The starting design was a 63-residue minibinder set against holo-[acyl-carrier-protein] synthase from a Clostridiales bacterium.

Target sequence: MLVGIDVLDVVRMEKFVQNEHFLEKYFTPYEIEYVSKTYRQTLSLAGIYAAKEAFLKALGIGIGGGINLNEIEVNHETNGKPYLQVVSGKAQIMLKSMNVLDIQISISHSDEMATAICILETSNNQKDDKNK

Starting design: MSKETKENIAKLKEEFGDRMDKLSEEEQEEAAEAFQKALEETGDEDKAYVEAFMTIHDNIFQR

This is the structural model for those sequences.
């Protein structure tokens, strides 16, 4: 089991969400459209971003994983519960190579902070994967 | 390293903290250069911070 957590300042997110290049780099078109319909767009984007960062931390991406955040998509069930899926073959290959079986996230925010946790369920044979 | 680059590195360390600390000196200079280039092109410090952040993030997660 791999775990990542991220906390970010919603106010600081304001300058980022105003930048088209940032949005295109780190969010999918679905996520951008989804948050455009929310009451507090910056807060929603902050929550999604925190979940994606928590996912990268859970993978231990400091090992040069090469996954772009727009290859990851946070969707929502009809009851508003968020879930994360990878939307590119490259990201799928990375998850398979790490024996990731399932991805679970939880997002919480206040007016000032967004936080997320990501839990990766992995196979029992993590050491049988080659060290890179 | 120029005085301008050192000043921009200090700004980026204050703003982004741990993310800057994960970078090598060369990677920190790259982020500072992205900051300065964006600042010169736009005149907008917020845009310069965002461009620097994306450079920092790439070096941490995407190389």
């Amino acid at each position: 089991m791999l775990v990542g957590i991220d906390v970010l300042d919603v106010v600081r997110m304001e300058k980022f969400v105003q930048n088209e290049h940032f949005l295109e780099k780190y969010f999918t078109p679905y996520e951008i459209e989804y948050v455009s319909k929310t009451y507090r767009q910056t807060l929603s984007l902050a929550g999604i971003y925190a979940a994606k960062e928590a996912f990268l931390k859970a993978l231990g991406i400091g090992i040069g994983g090469g996954i772009n955040l727009n290859e990851i998509e946070v969707n929502h069930e009809t009851n508003g519960k968020p879930y994360l899926q990878v939307v590119s073959g490259k990201a799928q290959i990375m998850l398979k190579s790490m024996n990731v079986l399932d991805i679970q996230i939880s997002i919480s925010h206040s007016d000032e902070m967004a936080t997320a946790i990501c839990i990766l369920e992995t196979s029992n044979n993590q050491k049988d994967d080659k060290n890179k | 390293m120029s005085k301008e680059t050192k000043e921009n590195i200090a700004k980026l360390k204050e703003e982004f903290g741990d993310r800057m600390d994960k970078l090598s000196e060369e990677e920190q200079e790259e982020a500072a250069e992205a900051f300065q280039k964006a600042l010169e092109e736009t005149g907008d410090e917020d845009k310069a911070y965002v461009e620097a952040f994306m450079t920092i993030h790439d070096n941490i997660f995407q190389r």

All structures and binding changes were computed, and none was confirmed by measurement.

The binder lay on the target mainly through helix 4. Its Val50, Phe53 and Met54 covered an aromatic patch around target Phe16, Phe22 and Tyr26, and its Phe61 rested on target Leu56 and Ile61. Binder Glu15 formed salt bridges with target Arg12 and Lys15, as did binder Asp58 with target Lys25. Each mutant was built from the best design so far, called the parent sequence.

## Mutant 1

The Val50→Trp + Glu51→Tyr + Phe53→Ile mutant underperformed the parent sequence in predicted binding. Binder Val50 and Phe53 had covered the aromatic patch, while Glu51 hydrogen-bonded to target His21. The mutant could not be placed reliably, and no single swap could be blamed.

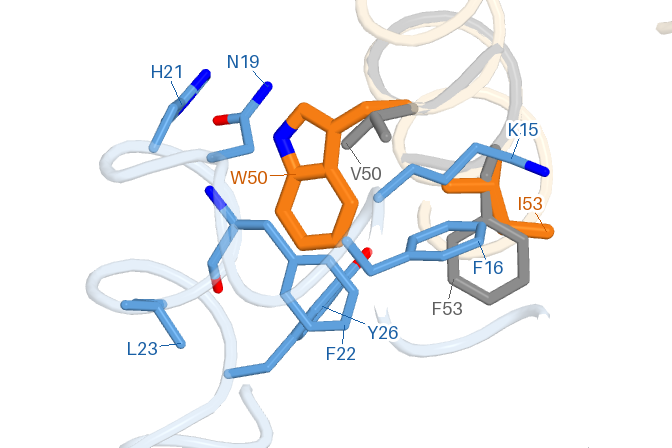
Val50→Trp and Phe53→Ile overlaid on the parent pose near target Phe16 and Phe22, with old side chains gray, new ones orange and target residues blue. Here and below, any dashes link polar atoms that lie close in one sampled model; the text goes by what most predictions agree on, which may be fewer bonds.

## Mutant 2

Ile60→Gly tended to worsen predicted binding. Binder Ile60, late in helix 4, had only grazed target Ile61 and Gly62, yet the pose became uncertain. Flexible glycine may have loosened the helix.

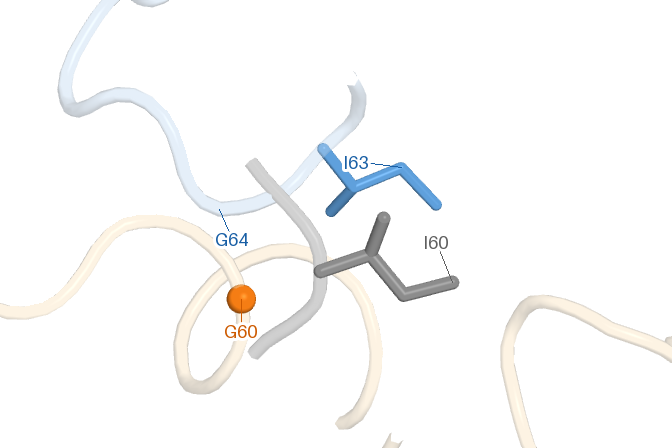
Ile60→Gly beside target Ile63 and Gly64.

## Mutant 3

Given His57→Ile, the mutant was expected to surpass the parent sequence in binding, and it was carried forward. This helix 4 position kept its packing on target Tyr26 but lost contact with Leu69 and a hydrogen bond to Glu53. Binder Arg19 gained a salt bridge to that glutamate, and binder Met54 a backbone hydrogen bond to Tyr26. These gains perhaps outweighed the losses, even with binder Lys22 now near the like-charged target Lys57.

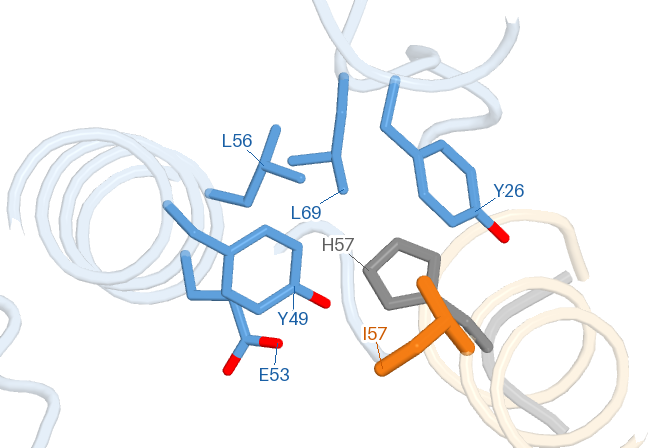
His57→Ile among target Tyr26, Glu53 and Leu69.

## Mutant 4

The Gln62→Gly mutant's computed affinity probably sank below that of the parent sequence. Glutamine, at the end of helix 4, had packed against and hydrogen-bonded to target Asn68. Glycine merely brushed target Gly66 and Ile67, apparently a poor exchange.

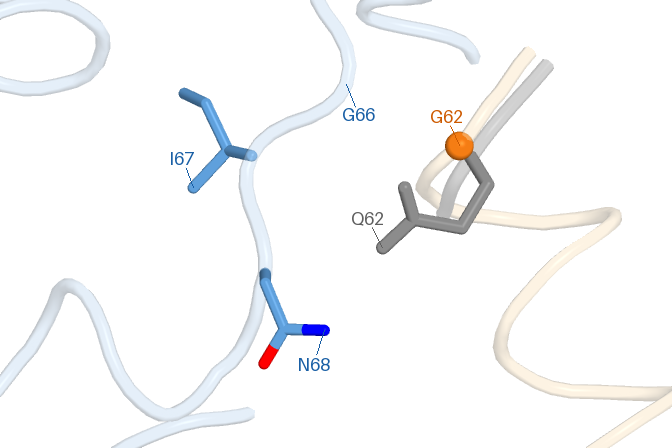
Gln62→Gly near target Gly66, Ile67 and Asn68.

## Mutant 5

In modelled binding, the Ile60→Met mutant underperformed the parent sequence by a wide margin. No dependable pose emerged, and isoleucine's faint contact with the target loop did not explain so large a loss.

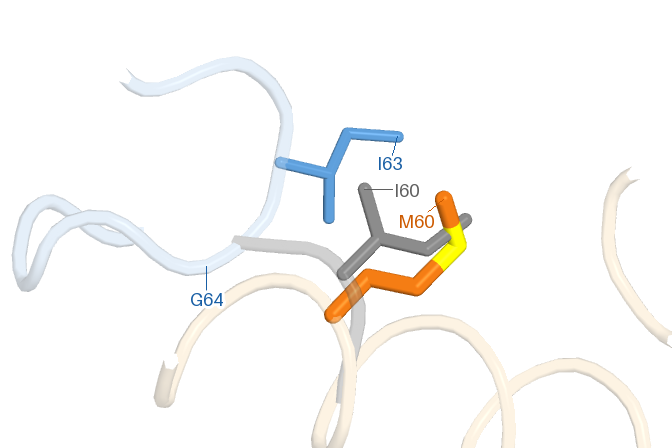
Ile60→Met beside target Ile63 and Gly64.

## Mutant 6

Ile57→Phe tended to worsen predicted binding sharply. Isoleucine had sat against target Tyr26, whereas phenylalanine left the binder's placement unresolved. The large, rigid ring may not have fitted.

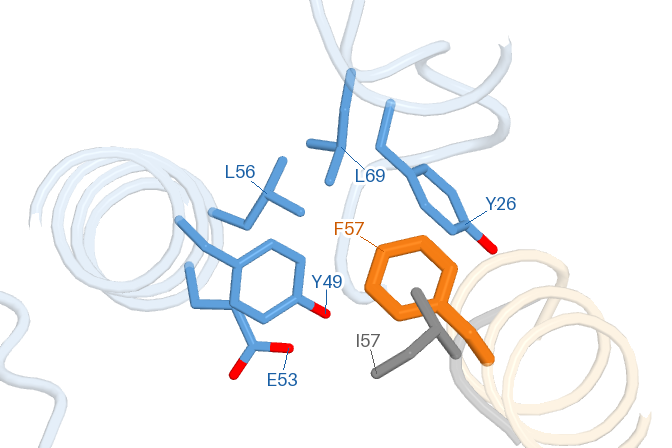
Ile57→Phe among target Tyr26, Tyr49 and Leu69.

## Mutant 7

Given Met54→Val, binding was expected to fall far short of the parent sequence. Methionine had lain against target Phe22 and Tyr26, and without it no convincing complex formed. Short, branched valine plausibly lacked the reach, and it also suits helices less well.

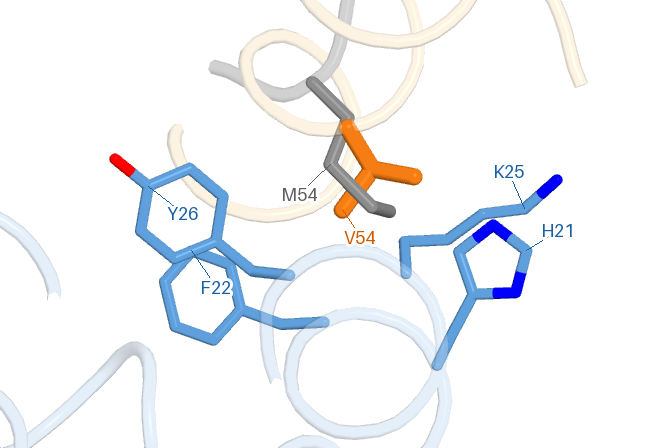
Met54→Val facing target Phe22 and Tyr26.

## Mutant 8

The Arg19→Met mutant's predicted affinity probably sank far below that of the parent sequence. From helix 2, arginine had formed salt bridges with target Asp6 and Glu53. Neutral methionine could not pair with these acids, a likely reason the pose became unreliable.

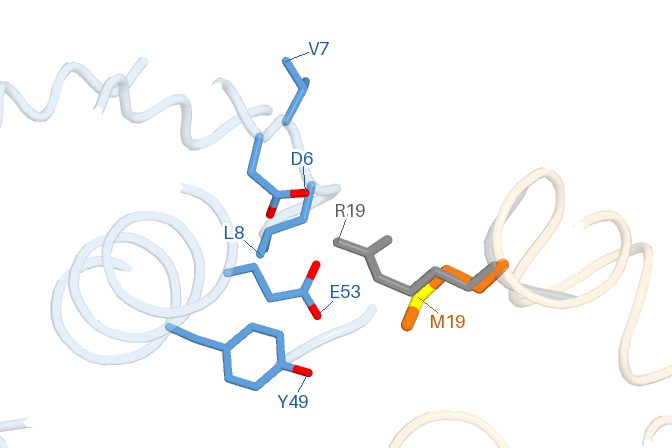
Arg19→Met overlaid on the parent pose near target Asp6 and Glu53.

## Mutant 9

The Tyr49→Phe + Phe61→Tyr + Gln62→Gly mutant underperformed the parent sequence in computed binding. Binder position 49 lost its packing on target Lys15, and position 62 its hold on target Asn68. Tyr61 simply kept phenylalanine's packing on target Glu53 and Leu56, seemingly offering no compensation.

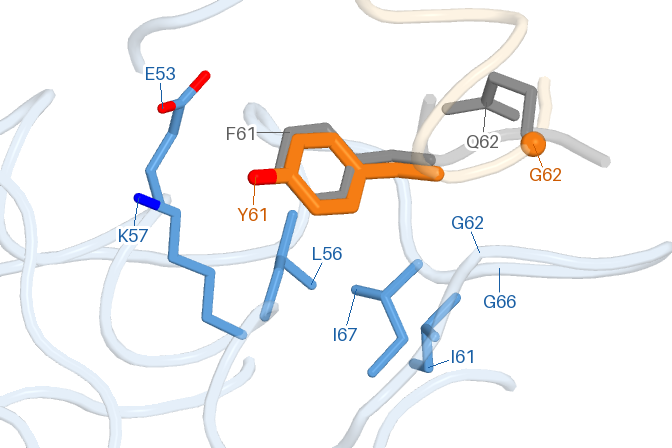
Phe61→Tyr and Gln62→Gly near target Glu53, Leu56 and Gly66.

## Mutant 10

Phe53→Tyr + Met54→Val + Ile60→Met tended to worsen modelled binding greatly. Binder Phe53 had nestled among target Phe16, Phe22 and Tyr49, and the mutant found no clear seat. The other two swaps had each fared badly alone, so the added hydroxyl could not be judged.

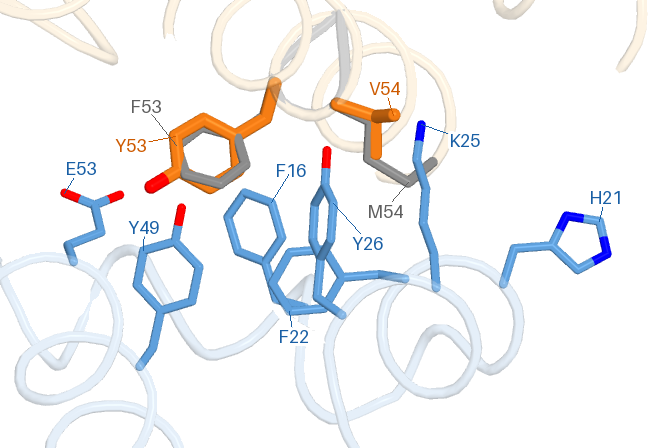
Phe53→Tyr and Met54→Val overlaid on the parent pose near target Phe16, Phe22 and Tyr26.

## Mutant 11

Given Asn59→Ile + Phe61→Tyr + Gln62→Gly, the mutant was expected to bind better than the parent sequence, which it replaced. Binder Ile59 packed against target Ile63, where asparagine had made no lasting contact. Binder Tyr61 now hydrogen-bonded to target Glu53 and extended its packing to Ile61 and Leu69. Backbone hydrogen bonds joined Tyr61 to target Gly66 and Ile67, and binder Ile60 to target Ile63. The hold on target Asn68 disappeared, but so did the close approach of binder Lys22 to target Lys57.

Mutant 9 had shared the last two swaps, suggesting that hydrophobic Ile59 helped seat the helix end on the loop. However, that mutant also carried Tyr49→Phe, so the comparison was not clean.

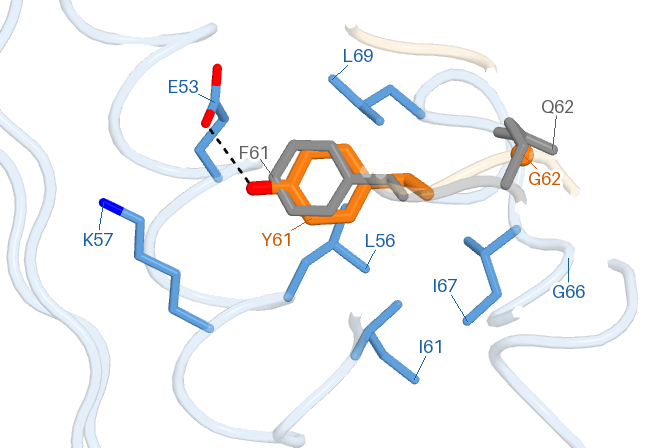
Phe61→Tyr and Gln62→Gly among target Glu53, Gly66, Ile67 and Leu69.

## Mutant 12

The Ile56→Arg mutant's modelled affinity probably dropped far below that of the parent sequence. Neither residue at this helix 4 position touched the target steadily, but the binder shifted. It lost bonds from its Arg19, Glu51 and Met54 to target Asp6, His21 and Tyr26, respectively. New contacts with target Lys25, Ile63 and Gly64 apparently did not make up for them.

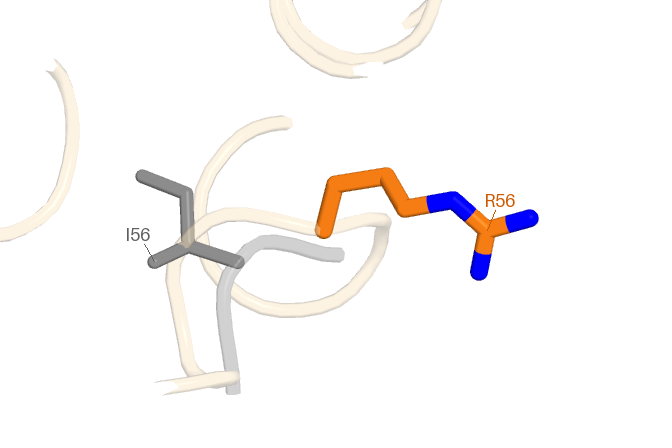
Ile56→Arg, with no target residue close enough to draw.

## Mutant 13

The Glu27→His + Tyr49→Phe + Ile60→Met mutant outperformed the parent sequence in predicted binding, and all three swaps were kept. Binder position 27, in helix 3, still skimmed target Ile63, position 49 lay on target Lys15, and position 60 kept its backbone bond to Ile63. These unchanged contacts did not explain the gain. Met60, costly in mutant 5, was at least tolerated here.

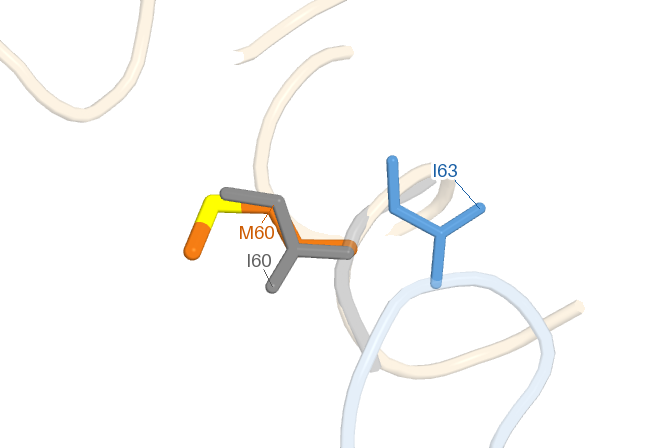
Ile60→Met beside target Ile63.

## Mutant 14

Ile57→Tyr tended to worsen computed binding severely. Isoleucine's packing on target Tyr26 gave way to an undetermined pose. As with phenylalanine, the site seemed too tight for a six-membered ring.

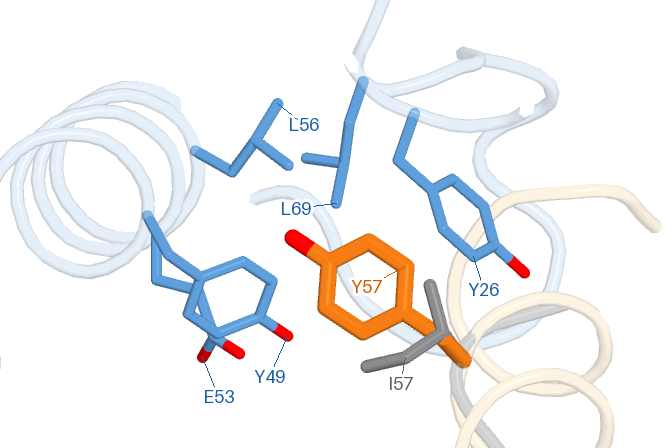
Ile57→Tyr overlaid on the parent pose near target Tyr26, Tyr49 and Leu69.

## Mutant 15

Given Ile56→Arg on the updated parent sequence, binding was expected to improve, and the swap was retained. Where isoleucine had no stable partner, arginine hydrogen-bonded to target Tyr49 and formed a salt bridge with Glu53. Binder Arg19 gained a hydrogen bond to the target Val7 backbone, and binder Asp58 engaged target Lys25 and Tyr26, although binder Phe53 left target Phe22.

Only the swaps of mutant 13 separated this design from mutant 12, so together they presumably let arginine reach its partners.

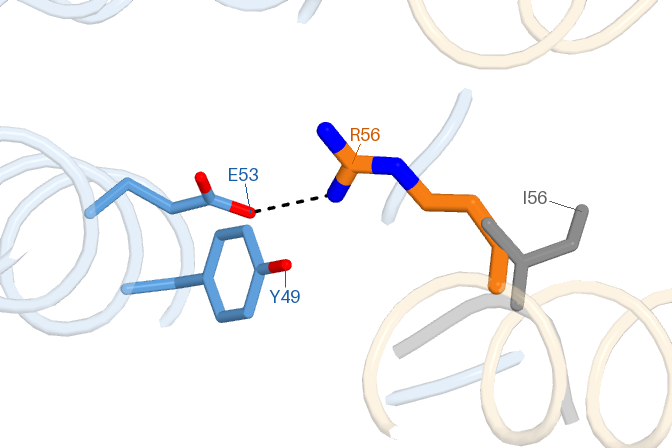
Ile56→Arg beside target Tyr49 and Glu53.

## Mutant 16

The Val50→Lys + Met54→Lys + Asp58→Lys mutant's predicted affinity probably sank far below that of the parent sequence. No trustworthy pose remained. Charges had replaced hydrophobic residues over the aromatic patch, and the attraction between binder Asp58 and target Lys25 had likely turned to repulsion.

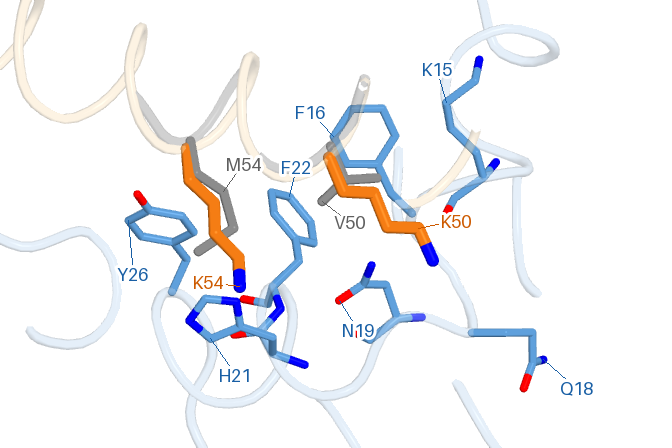
Val50→Lys and Met54→Lys overlaid on the parent pose near target Lys15, Phe22 and Tyr26.

## Mutant 17

The Asp58→Ala mutant greatly underperformed the parent sequence in modelled binding. Aspartate had supplied a salt bridge to target Lys25 and a hydrogen bond to Tyr26. Alanine could offer neither, and the placement became doubtful, suggesting that the carboxylate was an anchor.

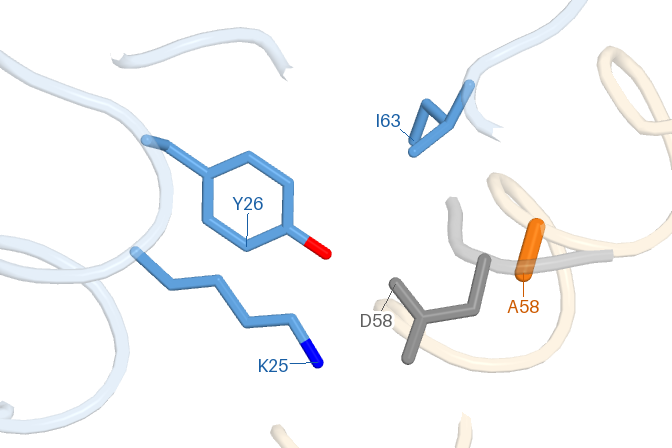
Asp58→Ala near target Lys25, Tyr26 and Ile63.

## Mutant 18

Glu15→Arg + Asp46→Glu + Arg63→Lys tended to worsen predicted binding drastically, leaving no credible pose. Binder Glu15, in helix 1, had paired with target Arg12 and Lys15, and binder Asp46 had leaned on that lysine. The binder's terminal Arg63 had made backbone bonds to target Gly64, Gly65 and Gly66. Charge reversal at position 15 was a plausible cause but was not tested alone.

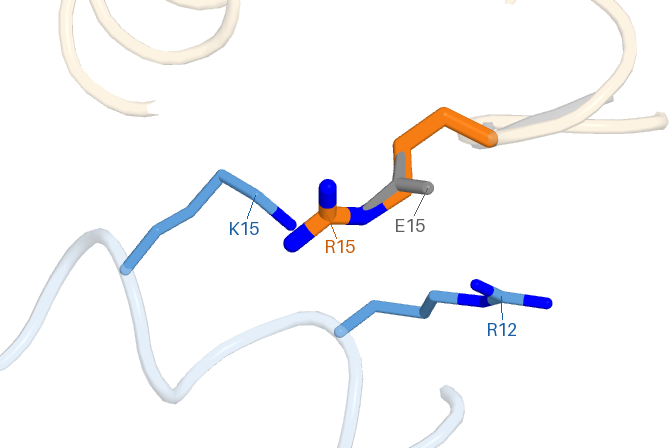
Glu15→Arg overlaid on the parent pose near target Arg12 and Lys15.

## The resulting design

Mutant 15 was the best overall, with predicted binding far better than the start and a confidently modelled interface. It carried Glu27→His + Tyr49→Phe + Ile56→Arg + His57→Ile + Asn59→Ile + Ile60→Met + Phe61→Tyr + Gln62→Gly.

Final sequence: MSKETKENIAKLKEEFGDRMDKLSEEHQEEAAEAFQKALEETGDEDKAFVEAFMTRIDIMYGR

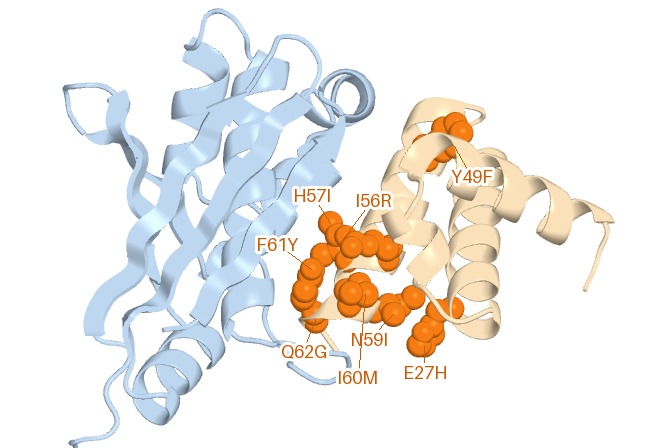
The final complex, with the target pale blue, the binder pale orange and side chains that differ from the start as orange spheres.

The predictions favored a hydrophobic helix face over target Phe16, Phe22, Tyr26 and Tyr49. The binder supplied it with Val50, Phe53, a long, flexible Met54 and a compact Ile57.

Around that face they favored complementary charges: binder Arg19 and Arg56 toward the target's Asp6 and Glu53 region, binder Asp58 toward target Lys25 and, less certainly, binder Glu15 toward target Arg12 and Lys15. At the target's glycine-rich loop, they favored binder Ile59, Tyr61 and Gly62 as a set, combining packing with backbone hydrogen bonds.

They argued against large rings at binder position 57, valine at 54, lysines along the contact face and removing the charge at 19 or 58. Arg56, Met60 and Gly62 each lowered predicted binding when first tried alone, and belonged to better designs only alongside other swaps.